Scientist: A tryptophan on one of the target's helices stands out at this site, among acidic side chains and small residues. The target is endoribonuclease L-PSP from Pseudomonadota, and the binder is a nanobody, numbered sequentially along its chain.

Target: MSIKRFNSNSRLSGAVTFGELVFLSGQVPGDSRDAAGQTAEVLAKIDGLLAEAGSDKDHLLSATIYLSDIGRDFAAMNEVWSQWLSPDMAPTRTTLQAQLARPEVLVEITVIATRR

Starting nanobody: EVQLVESGGGVVQPGGSLRLSCAASGFTINLYYMSWVRQAPGKGPEWVSYIAGTIGYTRYADSVKGRFTISRDNSKNTLYLQMNSLRPEDTALYYCAKPKSWFGPFDFDLSSQGTLVTVSS

Colleague: Every structure and binding outcome here is a computer prediction, not a measurement. Each trial mutates the incumbent, the best nanobody so far, and is judged against it.

Scientist: What's the effect of T54->W on binding, in brief?

Colleague: Strongly negative, by prediction. The binder's T54 hydrogen-bonds to target D47, K57 and that tryptophan, W84. The variant has no reliable pose, probably because a bulky ring cannot replace a small hydroxyl group in this network.

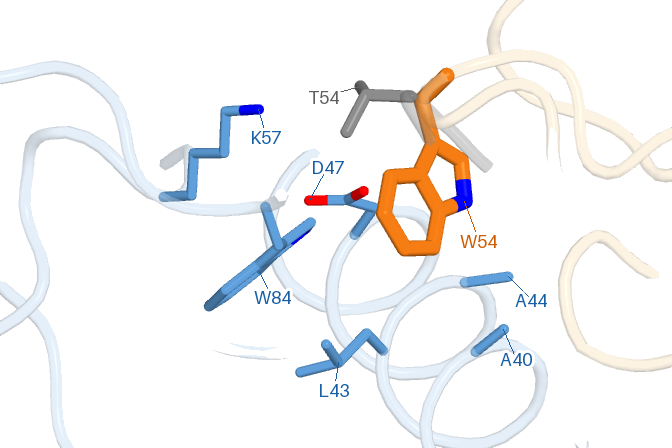
T54->W near target D47, K57 and W84, with the old side chain gray, the new one orange and target residues blue. Here and below, any dashes link polar atoms that lie close in one sampled model; the discussion ignores those that don't recur across predictions.

Scientist: Does the variant with Y32->T and G53->N gain or lose affinity?

Colleague: It loses a great deal of predicted affinity. Binder Y32 rests against target G48, while G53 grazes target A44 and D47. Lost ring contact or added bulk could explain the uncertain placement, but this trial cannot separate them.

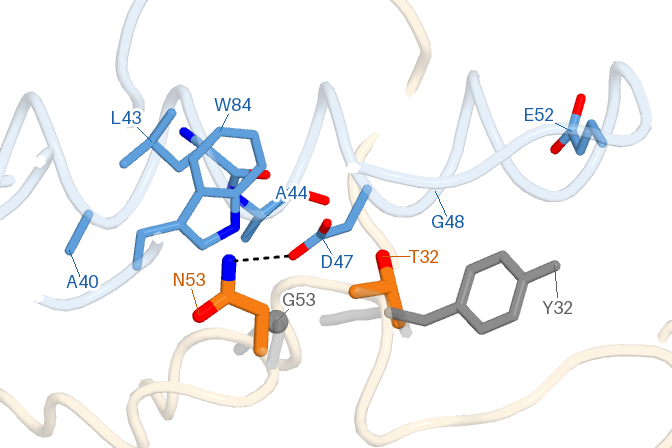
Y32->T and G53->N near target A44, D47 and G48.

Scientist: How would you rate Y33->R?

Colleague: Very harmful, the model suggests. Y33 lies against target E41 and A44 and hydrogen-bonds to the E41 backbone. Arginine finds no convincing fit despite the nearby acid, so a long, charged side chain may be a poor cover for A44's methyl group.

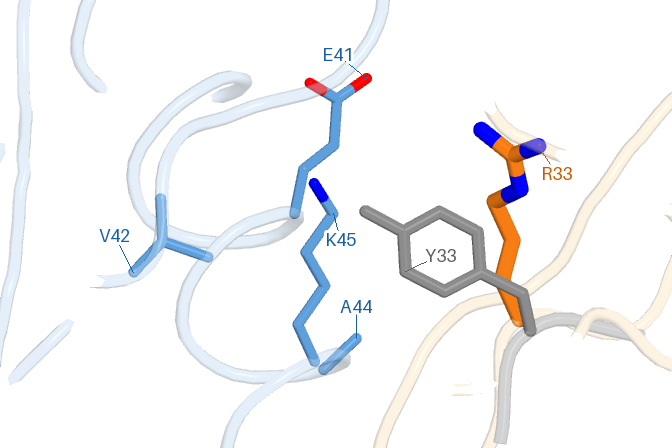
Y33->R beside target E41, A44 and K45.

Scientist: Would I55->M be a gain or a loss?

Colleague: A large predicted loss. I55 nestles against target Q83 and W84, and methionine gives no dependable pose. Both are hydrophobic, which suggests that isoleucine's stiffer, branched shape matters.

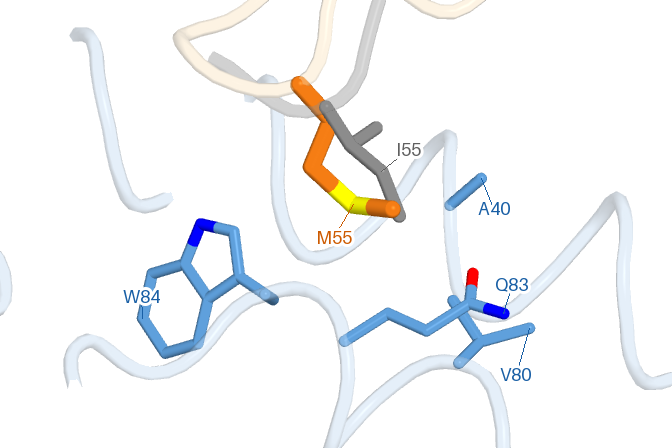
I55->M beside target V80, Q83 and W84.

Scientist: In what direction, if any, would Y57->A move binding?

Colleague: Sharply downward, as modelled. Y57 covers G37, A40 and E41 on a target helix and hydrogen-bonds to target S32. Alanine presumably cannot span that surface, and the complex becomes uncertain.

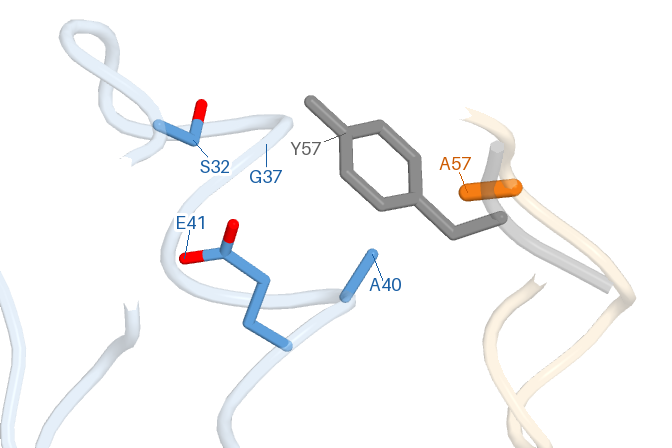
Y57->A laid onto the earlier pose, with target S32, G37, A40 and E41.

Scientist: What's the effect of Y50->T?

Colleague: Negative, in the prediction. Y50 both touches target E41 and hydrogen-bonds to it. Threonine keeps a hydroxyl but likely lacks the reach, though there is no trustworthy pose to confirm that.

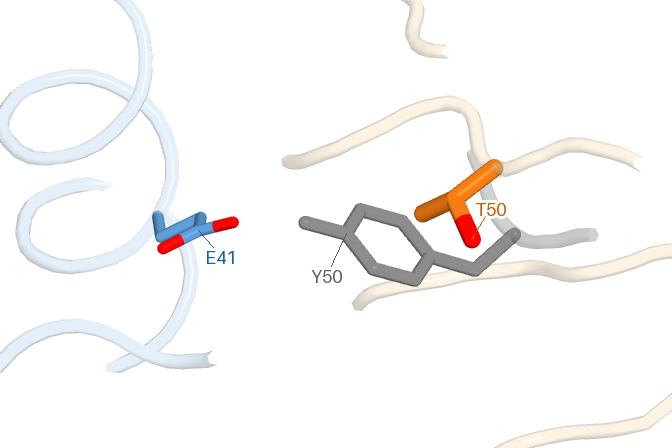
Y50->T with target E41.

Scientist: Tell me whether S101->D gains or loses affinity.

Colleague: It is predicted to lose heavily. S101 hydrogen-bonds to target N7 and E52 and touches L49. The variant cannot be placed reliably, plausibly because aspartate brings a negative charge up against E52.

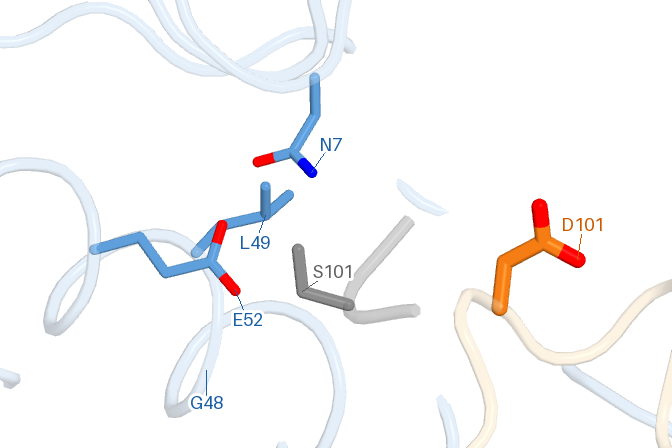
S101->D laid onto the earlier pose, with target N7, L49 and E52.

Scientist: Rate L31->N as a mutation.

Colleague: Beneficial, by prediction, and it becomes the incumbent. Either residue makes a backbone hydrogen bond to the backbone of target G48, but asparagine also settles against target A51. A compact polar group may suit this stretch of helix better than leucine does.

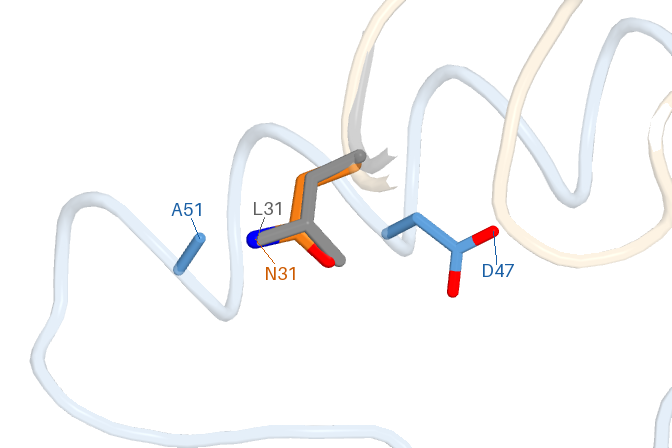
L31->N beside target D47 and A51.

Scientist: Would I55->F together with W102->R be a gain or a loss?

Colleague: A large computed loss. In the incumbent, I55 meets target Q83 and W84, while W102 only brushes target K45. Phenylalanine might crowd its neighbours, or arginine might repel the lysine. With two mutations and no clear pose, neither can be singled out.

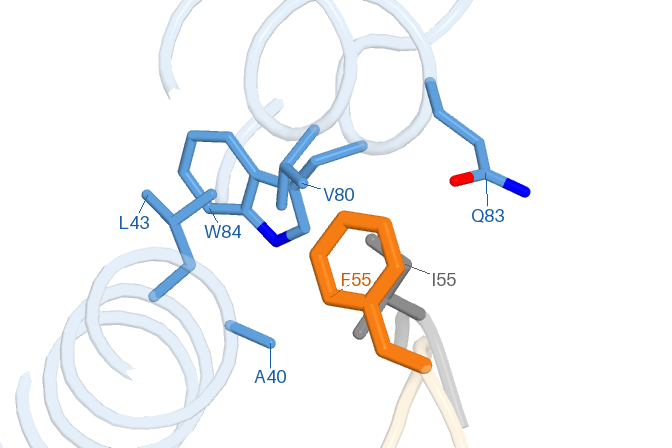
I55->F near target V80, Q83 and W84.

Scientist: Which way, if any, would T54->H move binding?

Colleague: Far downward, according to the model. T54's bonds to target D47, K57 and W84 give way to an unresolved interface. Histidine can form hydrogen bonds too, so size and geometry are the likely obstacles.

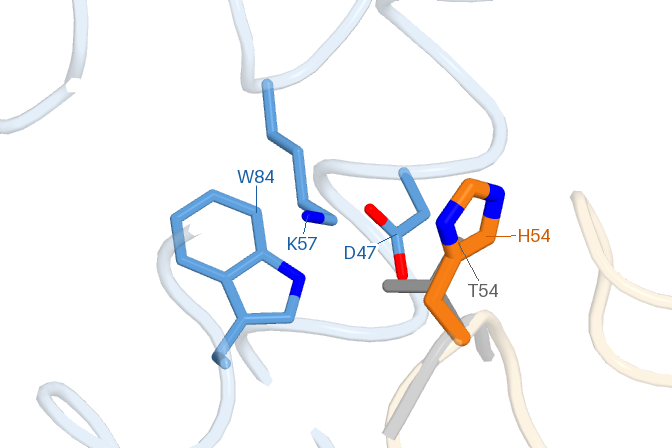
T54->H with target D47, K57 and W84.

Scientist: What effect does N31->D have?

Colleague: A negative predicted effect. The backbone bond to target G48 and the contact with A51 both persist, so the contacts don't explain it. Repulsion from nearby target D47 is one possibility.

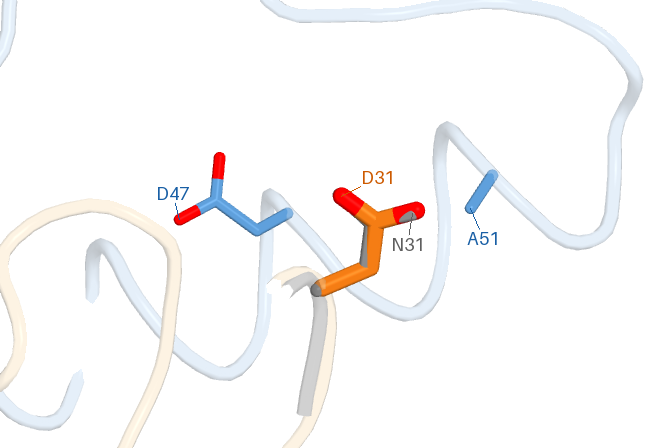
N31->D beside target D47 and A51.

Scientist: Does G53->N alone gain or lose affinity?

Colleague: It loses much of its modelled affinity, so this mutation is damaging even with binder Y32 intact. Glycine just skims target A44 and D47, and asparagine yields no credible pose. There may be no room for a side chain so near the helix.

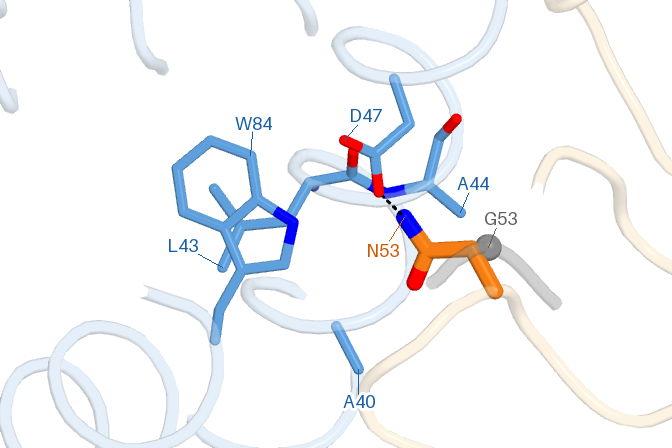
G53->N near target L43, A44 and D47.

Scientist: How do you rate Y33->I combined with F103->E?

Colleague: Beneficial, as computed, and both join N31 in the incumbent. I33 keeps the contact with target A44 but gives up tyrosine's interactions with E41. F103 only grazes target K45, and E103 has no consistent partner. These contacts don't explain the gain, and neither mutation can take sole credit.

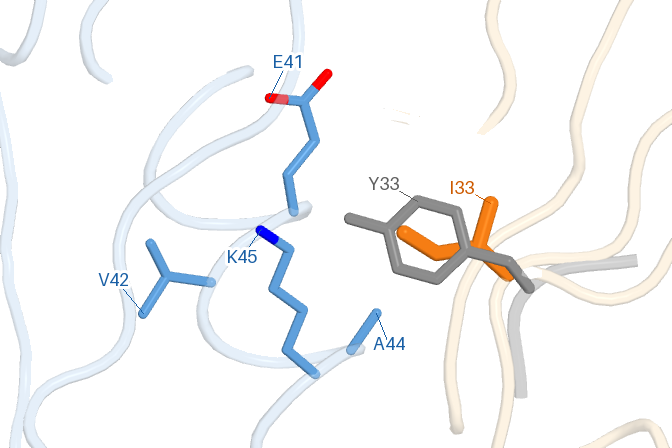
Y33->I beside target E41, A44 and K45.

Scientist: Would P105->L be a gain or a loss?

Colleague: A predicted gain, and it is carried forward. Proline hardly reaches target D31, whereas leucine lies against target G30, E41 and K45, probably using the hydrocarbon stems of the charged residues. Elsewhere, binder R59 gains a salt bridge to target D31, and binder W102 adds contact with target Q27 and a backbone hydrogen bond to K45.

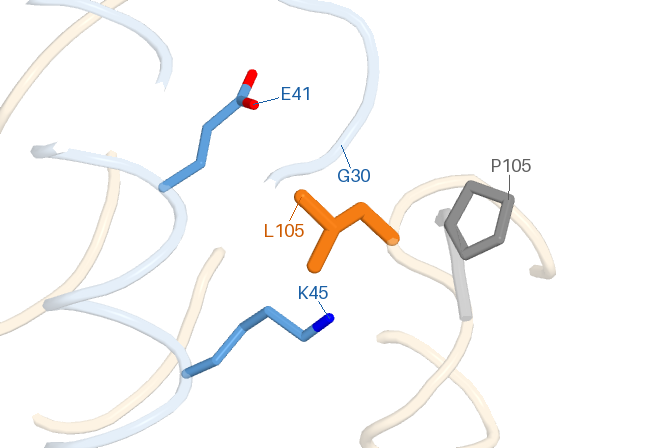
P105->L with target G30, E41 and K45, the old binder laid onto the new pose.

Scientist: In what direction would W102->P move binding?

Colleague: Steeply downward, in the model. W102 now spreads across target N7, L12, G14, Q27 and L49, with hydrogen bonds to N7's backbone and to K45. Proline gives no settled pose, likely because it removes that broad surface and constrains the binder's loop.

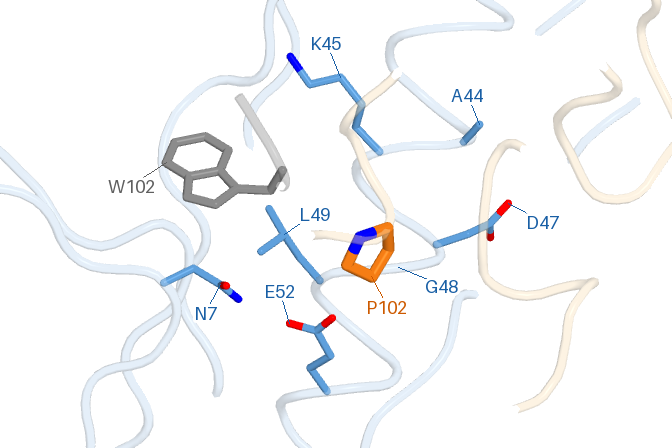
W102->P laid onto the earlier pose, near target N7, K45 and L49.

Scientist: What's the effect of G53->R with Y57->F?

Colleague: Strongly negative, by prediction. G53 lightly touches target A44 and D47, Y57 covers target G37 and A40, and the variant's placement is unclear. Crowding by arginine is plausible, given asparagine's result there, but losing tyrosine's hydroxyl could also contribute.

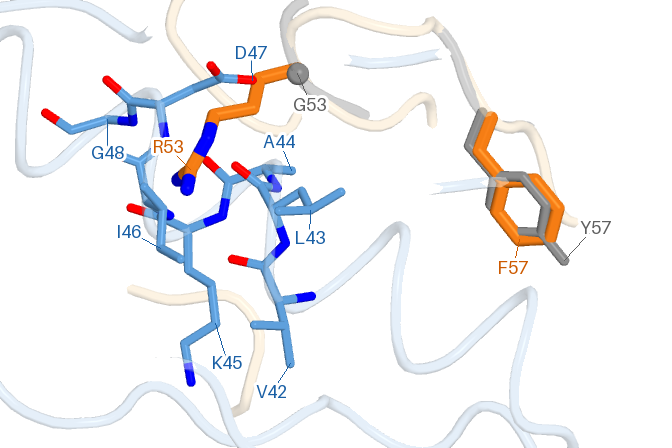
G53->R and Y57->F laid onto the earlier pose, near target L43, A44 and D47.

Scientist: Does the L105->D variant gain or lose affinity?

Colleague: It loses predicted affinity. Leucine's contacts with target G30, E41 and K45 disappear, and aspartate makes no lasting replacements. Binder Y32 also loses its hydrogen bond to target E52, and binder R59 its salt bridges to target D31 and E41. A short acid probably fits poorly beside E41.

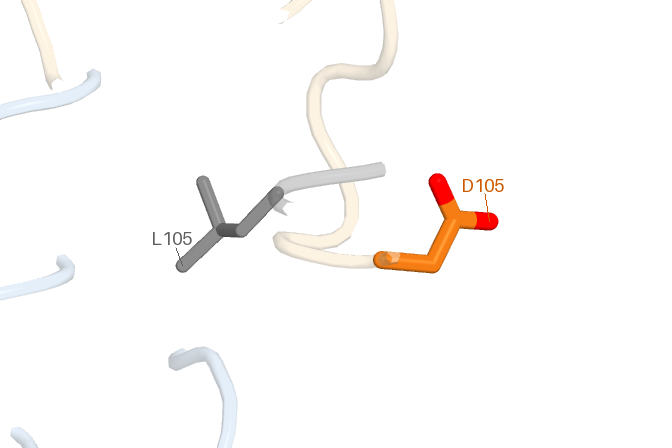
L105->D, the old binder laid onto the new pose, with no target residue close enough to draw.

Scientist: Rate T54->S for me.

Colleague: Harmful, the prediction says. Serine keeps the hydrogen bonds to target D47, K57 and W84 but loses the snug contact with D47. Farther off, binder R59 loses its bridge to target D31, and binder W102 its bond to target N7 and contact with L12. Threonine's methyl group may help seat the whole nanobody.

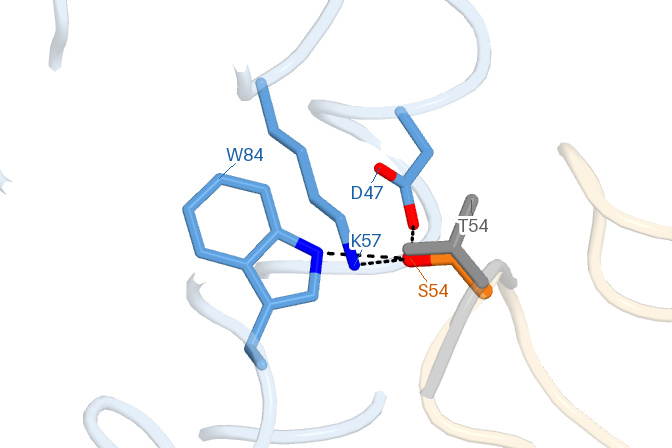
T54->S with target D47, K57 and W84.

Scientist: Which design ranks best overall?

Colleague: The one carrying L31->N, Y33->I, F103->E and P105->L. Its predicted binding is far better than the start's, with moderate confidence in the modelled interface.

Its sequence: EVQLVESGGGVVQPGGSLRLSCAASGFTINNYIMSWVRQAPGKGPEWVSYIAGTIGYTRYADSVKGRFTISRDNSKNTLYLQMNSLRPEDTALYYCAKPKSWEGLFDFDLSSQGTLVTVSS

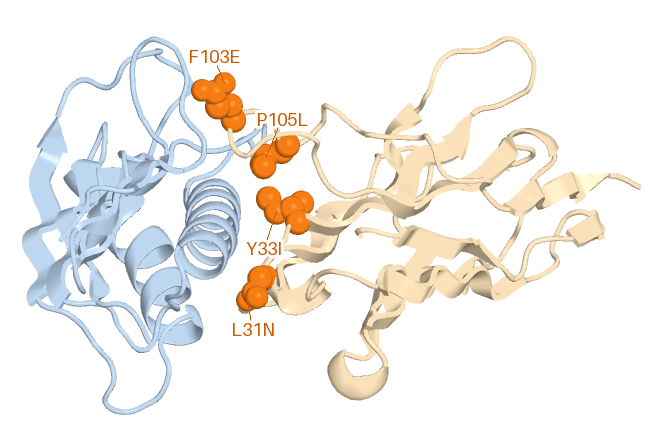
The final complex, with the target pale blue, the binder pale orange and side chains that differ from the start as orange spheres.

Scientist: So what does this target want from a binder?

Colleague: Along the target's helices, the predictions favor a close fit. That means threonine at binder position 54, bonding to target D47, K57 and W84, flanked by glycine at 53 and a branched isoleucine at 55 against target V80, Q83 and W84. They favor neutral asparagine at 31, and they accommodate isoleucine at 33 alongside glutamate at 103, which reaches target N9 in the final model.

They also favor broad or hydrophobic side chains: binder W102 over target L12 and L49, binder L105 against target E41 and K45, and binder Y57 over target G37 and A40. The binder's Y32, Y50 and R59 supply polar partners for the target's acids. The changes to avoid, on these predictions, are added bulk at binder positions 53 and 54, arginine at 33, small replacements for the aromatics at 50, 57 and 102, and aspartate at 31, 101 or 105, each near an acidic target residue.